Biochemist: The target is the Large polyvalent protein-associated domain-containing protein from a Spirochaetales bacterium, possibly just one domain of it.

Target sequence: MNIKHKAYIINNSAYLYLLDFEDNYDYTFYTDNYLVMDTGRIAKEQYSFDEALSEVLKKHYLKPENIVALSAEGTQELINHVDDYELVNIL

Starting minibinder: NRRKEAIEEIEKILRIFDRAHKEGKLGDKDVIDEMEELVDKAEDEDVKELGRKLLEKIKEKPTFTDKEETRIRIAIRIALEKKYA

Structural biologist: The structures and effects we discuss are computed by a structural model and remain unverified by measurement.

Biochemist: Does T70F reduce the binder's affinity for the target?

Structural biologist: Yes, predicted affinity decreases. T70, in the binder's fourth helix, hydrogen-bonds to target R41, whereas the variant has no reliable binding pose. A bulky ring may fit poorly in this polar spot.

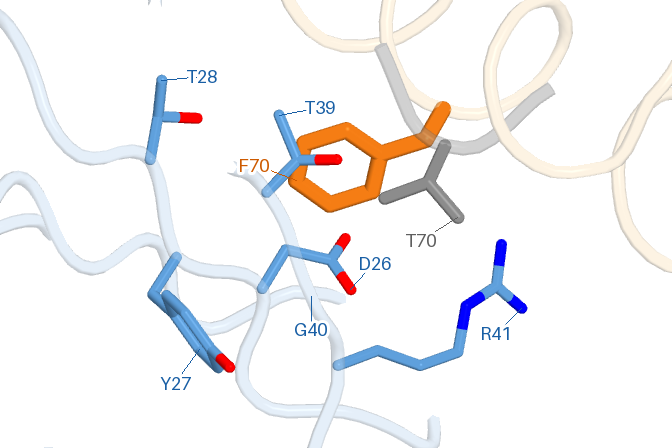
T70F near target D26, T39 and R41, with the old side chain gray, the new one orange and target residues blue. In every panel, a dashed line is a polar contact in that particular model; some don't hold up in repeat predictions, and the text doesn't count them.

Biochemist: Is complex formation favoured or disfavoured by R71W?

Structural biologist: Neither, in the model. The arginine rests against target T39 and I90. Tryptophan keeps I90, reaches V36 and hydrogen-bonds to E86. Binder T70 loses its hydrogen bond, so gains may offset losses.

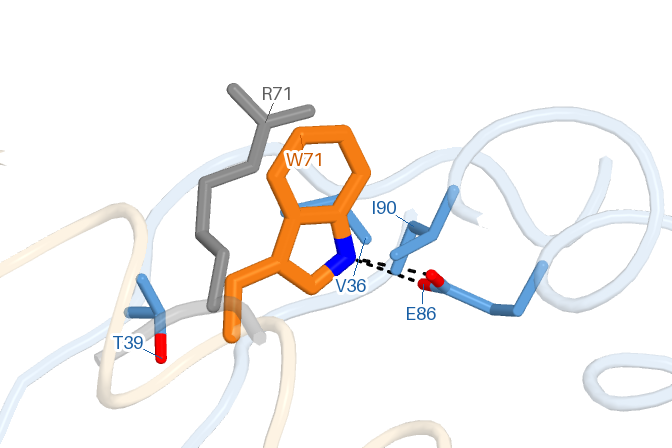
R71W with target V36, T39, E86 and I90.

Biochemist: Does R15H/I74W leave binding intact?

Structural biologist: No, it is predicted to impair binding. R15, in the first helix, forms a salt bridge with target E22, and binder I74 lies against target D26. The variant cannot be placed with confidence. Lost charge pairing or crowding by tryptophan could be responsible, but this round cannot separate them.

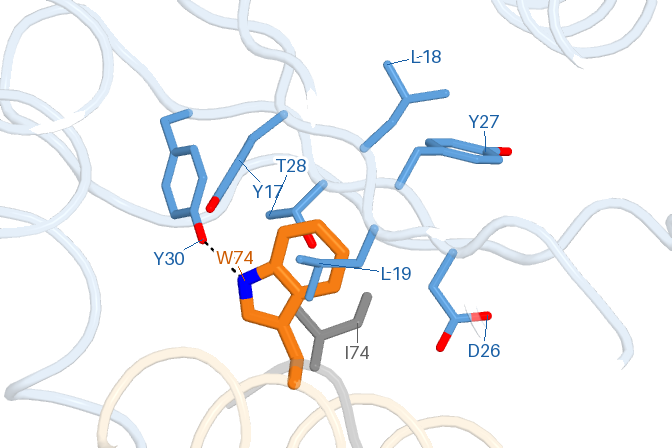
I74W among target Y17, L19, D26 and Y27.

Biochemist: How should K82Y rank against the running best?

Structural biologist: Level with it in predicted binding. The lysine touches target I79 and N80, hydrogen-bonds to the V82 backbone and pairs with D84. Tyrosine instead lies against target N80 and D83, so that salt bridge looks dispensable.

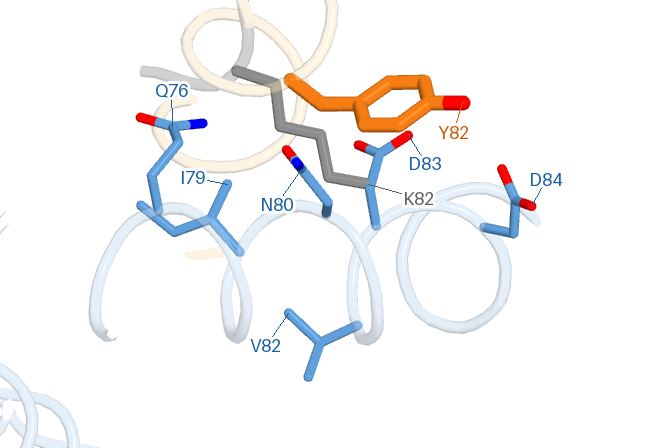
K82Y beside target N80, D83 and D84.

Biochemist: Does R73Y/K82V reduce affinity?

Structural biologist: Yes, modelled affinity falls, and no convincing complex emerges. The binder gives up two charges, R73 pairing with target D26 and K82 with target D84. Tyrosine was tolerated at 82, but valine is shorter, so either replacement could be at fault.

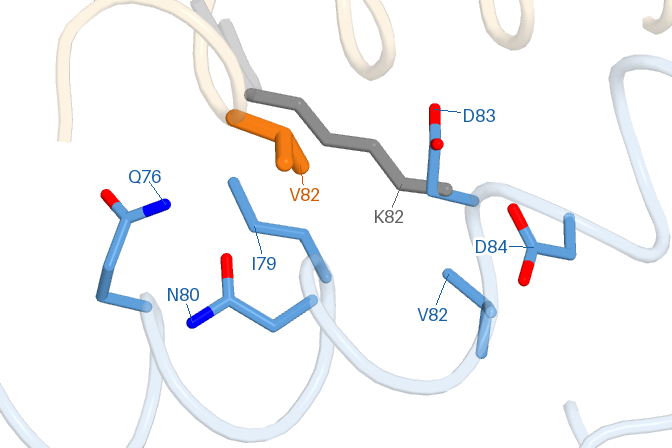
K82V near target I79, N80 and D84.

Biochemist: Is the complex favoured or disfavoured by A85E?

Structural biologist: Neither, according to the prediction. Both side chains touch target Q76 from the binder's flexible end, and the added charge finds no salt-bridge partner.

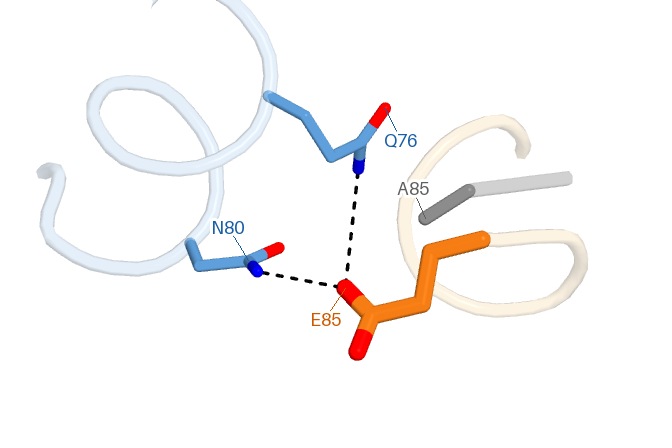
A85E with target Q76 and N80.

Biochemist: Does K22P leave binding intact?

Structural biologist: Yes, predicted binding is essentially untouched. The lysine sits near the like charge of target R41, while proline makes no lasting contact. Any relief from repulsion may be offset by disturbing the first helix, where binder L14 loses contact with target F21.

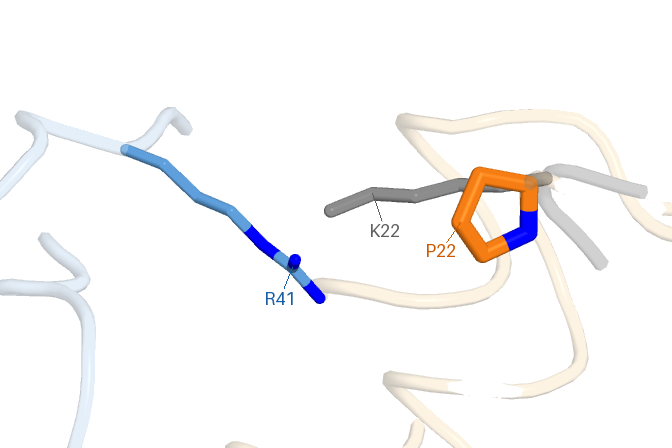
K22P and target R41.

Biochemist: Where should E81V rank?

Structural biologist: The model puts it level with the running best. The glutamate, in the fourth helix, only grazes target H5, Q76 and I79. Valine picks up target I3, apparently too little to matter.

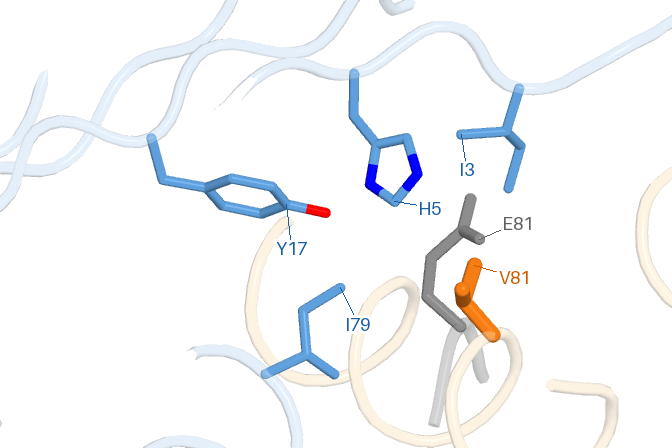
E81V near target I3, H5 and I79.

Biochemist: Does R77K lower affinity?

Structural biologist: Yes, affinity is expected to drop. The arginine lies against target L19 and hydrogen-bonds to the D20 backbone, and with lysine the pose becomes uncertain. Since the charge is unchanged, arginine's reach and flat guanidinium group probably matter.

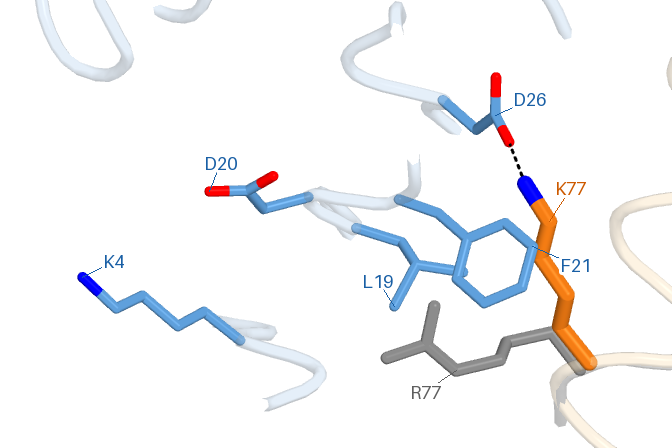
R77K with target L19, D20 and F21.

Biochemist: Does I72A favour or disfavour the complex?

Structural biologist: Neither, as modelled. Isoleucine touches target I90, while alanine only brushes L91. That hydrophobic contact seems to contribute little.

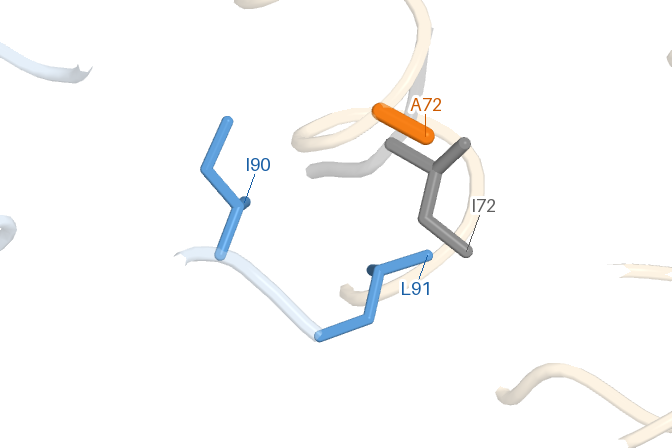
I72A beside target I90 and L91.

Biochemist: Does binding survive K57W?

Structural biologist: Yes, it is predicted to be about the same. From the third helix, lysine and tryptophan both lean on target L91, so the ring offers no evident advantage.

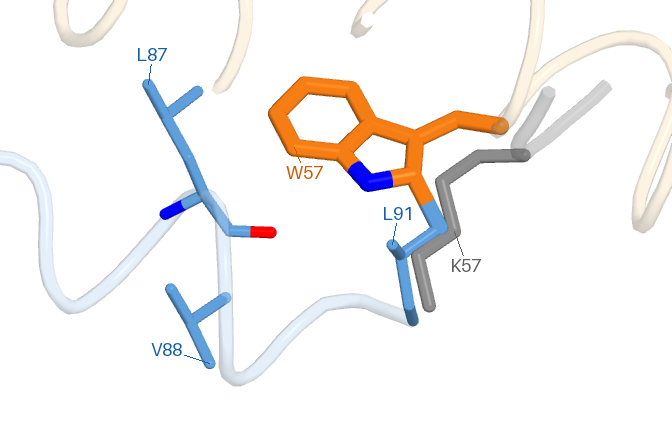
K57W near target L87, V88 and L91.

Biochemist: How should A79R rank?

Structural biologist: Above the running best in predicted binding, so it is carried forward. Alanine makes no steady contact, but arginine reaches from the fourth helix to form a salt bridge with target D84, plausibly suiting this acidic stretch. Binder R71 also pairs with target E86, though that happened in several neutral rounds too.

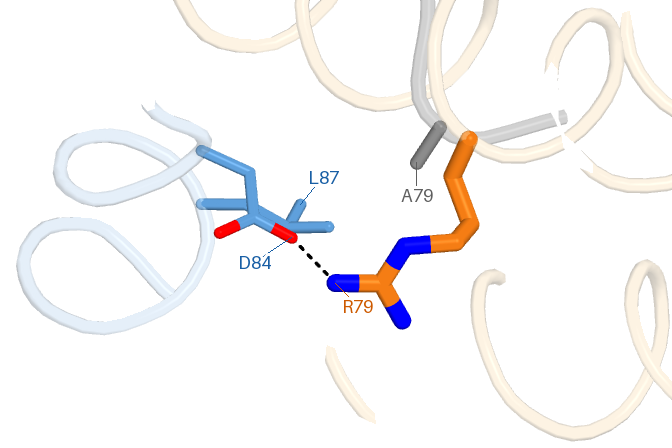
A79R with target D84 and L87.

Biochemist: On that new background, does R3A reduce affinity?

Structural biologist: No, computed affinity seems steady. The arginine, early in the first helix, touches target K4, and alanine loses that contact. An encounter between two positive residues probably offered little.

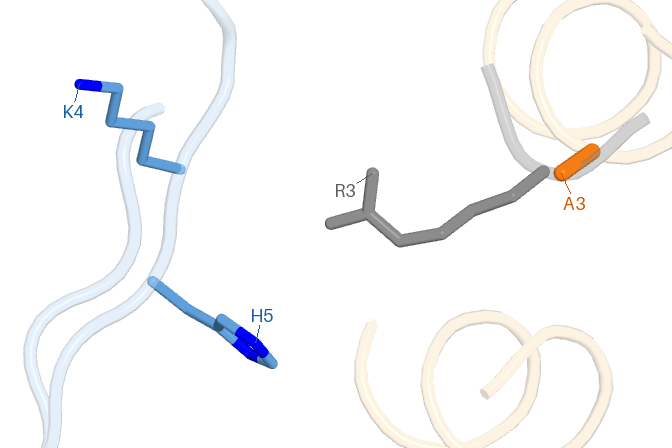
R3A near target K4 and H5.

Biochemist: Is complex formation favoured or disfavoured by R73H?

Structural biologist: Neither, the model suggests. Arginine touches target F21 and pairs with D26, but also sits against positive R41. Histidine keeps only F21, so losing an attraction and a repulsion may balance out. Binder R77 also loses its backbone hydrogen bond, so that bond alone may not explain the lysine result.

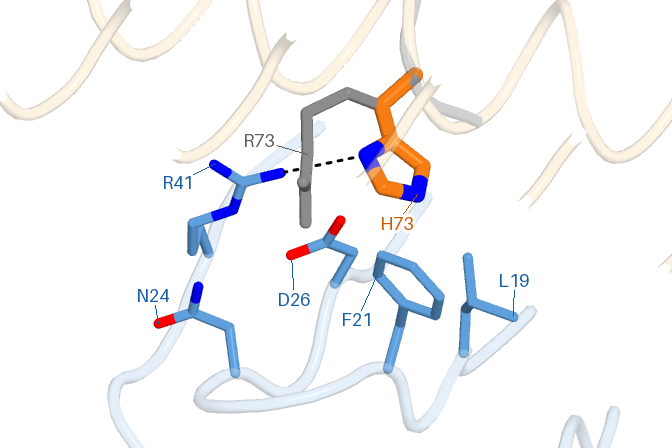
R73H among target F21, D26 and R41.

Biochemist: Does E81F leave binding intact?

Structural biologist: Yes, and predicted binding improves greatly, so it joins A79R in the running best. Glutamate here touches only target H5. Phenylalanine packs against target I3, H5 and I79, and its backbone hydrogen-bonds to Q76. Valine brought no gain on the earlier background, which suggests that this largely nonpolar patch needs a side chain big enough to span it.

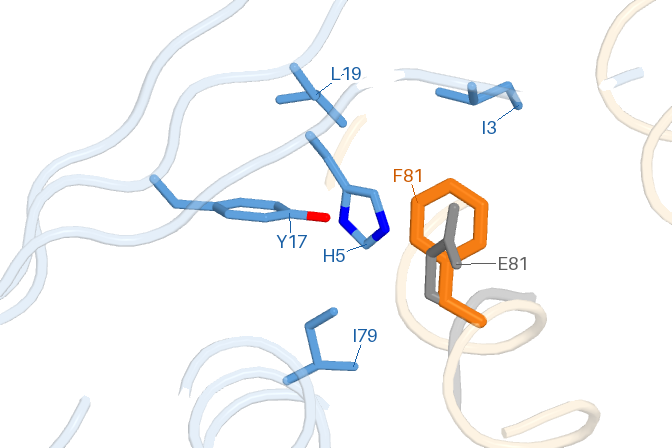
E81F among target I3, H5 and I79.

Biochemist: How should K53R/I78M rank?

Structural biologist: Above the running best in predicted binding, and both replacements are kept. K53, in the third helix, hardly reaches target L91, whereas arginine packs against it and hydrogen-bonds to its backbone. Methionine retains isoleucine's contacts with target Y17 and V82 and adds Y30 and I79, perhaps because its flexible chain extends farther. Neither replacement appears alone, so the credit cannot be divided.

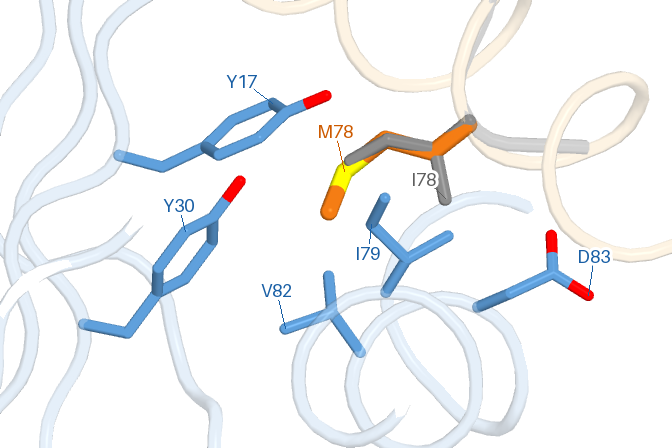
I78M with target Y17, Y30, I79 and V82.

Biochemist: Which design is best overall?

Structural biologist: The one carrying K53R/I78M/A79R/E81F, which ranks far above the start in predicted binding and has a confidently modelled interface.

Its sequence: NRRKEAIEEIEKILRIFDRAHKEGKLGDKDVIDEMEELVDKAEDEDVKELGRRLLEKIKEKPTFTDKEETRIRIAIRMRLFKKYA

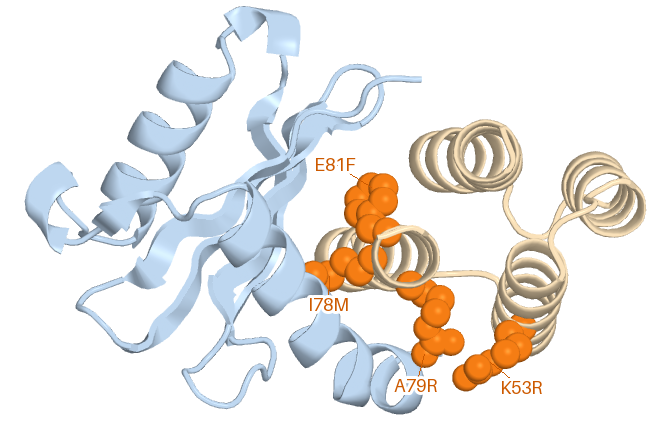
The whole final complex, with the target pale blue, the binder pale orange and side chains that differ from the start as orange spheres.

Biochemist: What does this target want from a binder?

Structural biologist: The predictions favour an interface carried mainly by the binder's fourth helix. They favour a large aromatic residue at 81 to cover target I3, H5 and I79, and arginine at 77 against target L19 and F21. Arginine also suits binder position 79, facing the target's acidic stretch, where its partner in the final model is D83 rather than D84. Methionine at 78, against target Y17 and Y30, and arginine at 53, reaching target L91, are favoured as a pair.

Binder positions 3, 22, 57, 71, 72, 73, 82 and 85 each tolerate a replacement without predicted gain. The models argue against phenylalanine at 70, where small, polar threonine serves, and against lysine at 77, despite its matching charge. They also disfavour R15H/I74W and R73Y/K82V, though only as combinations.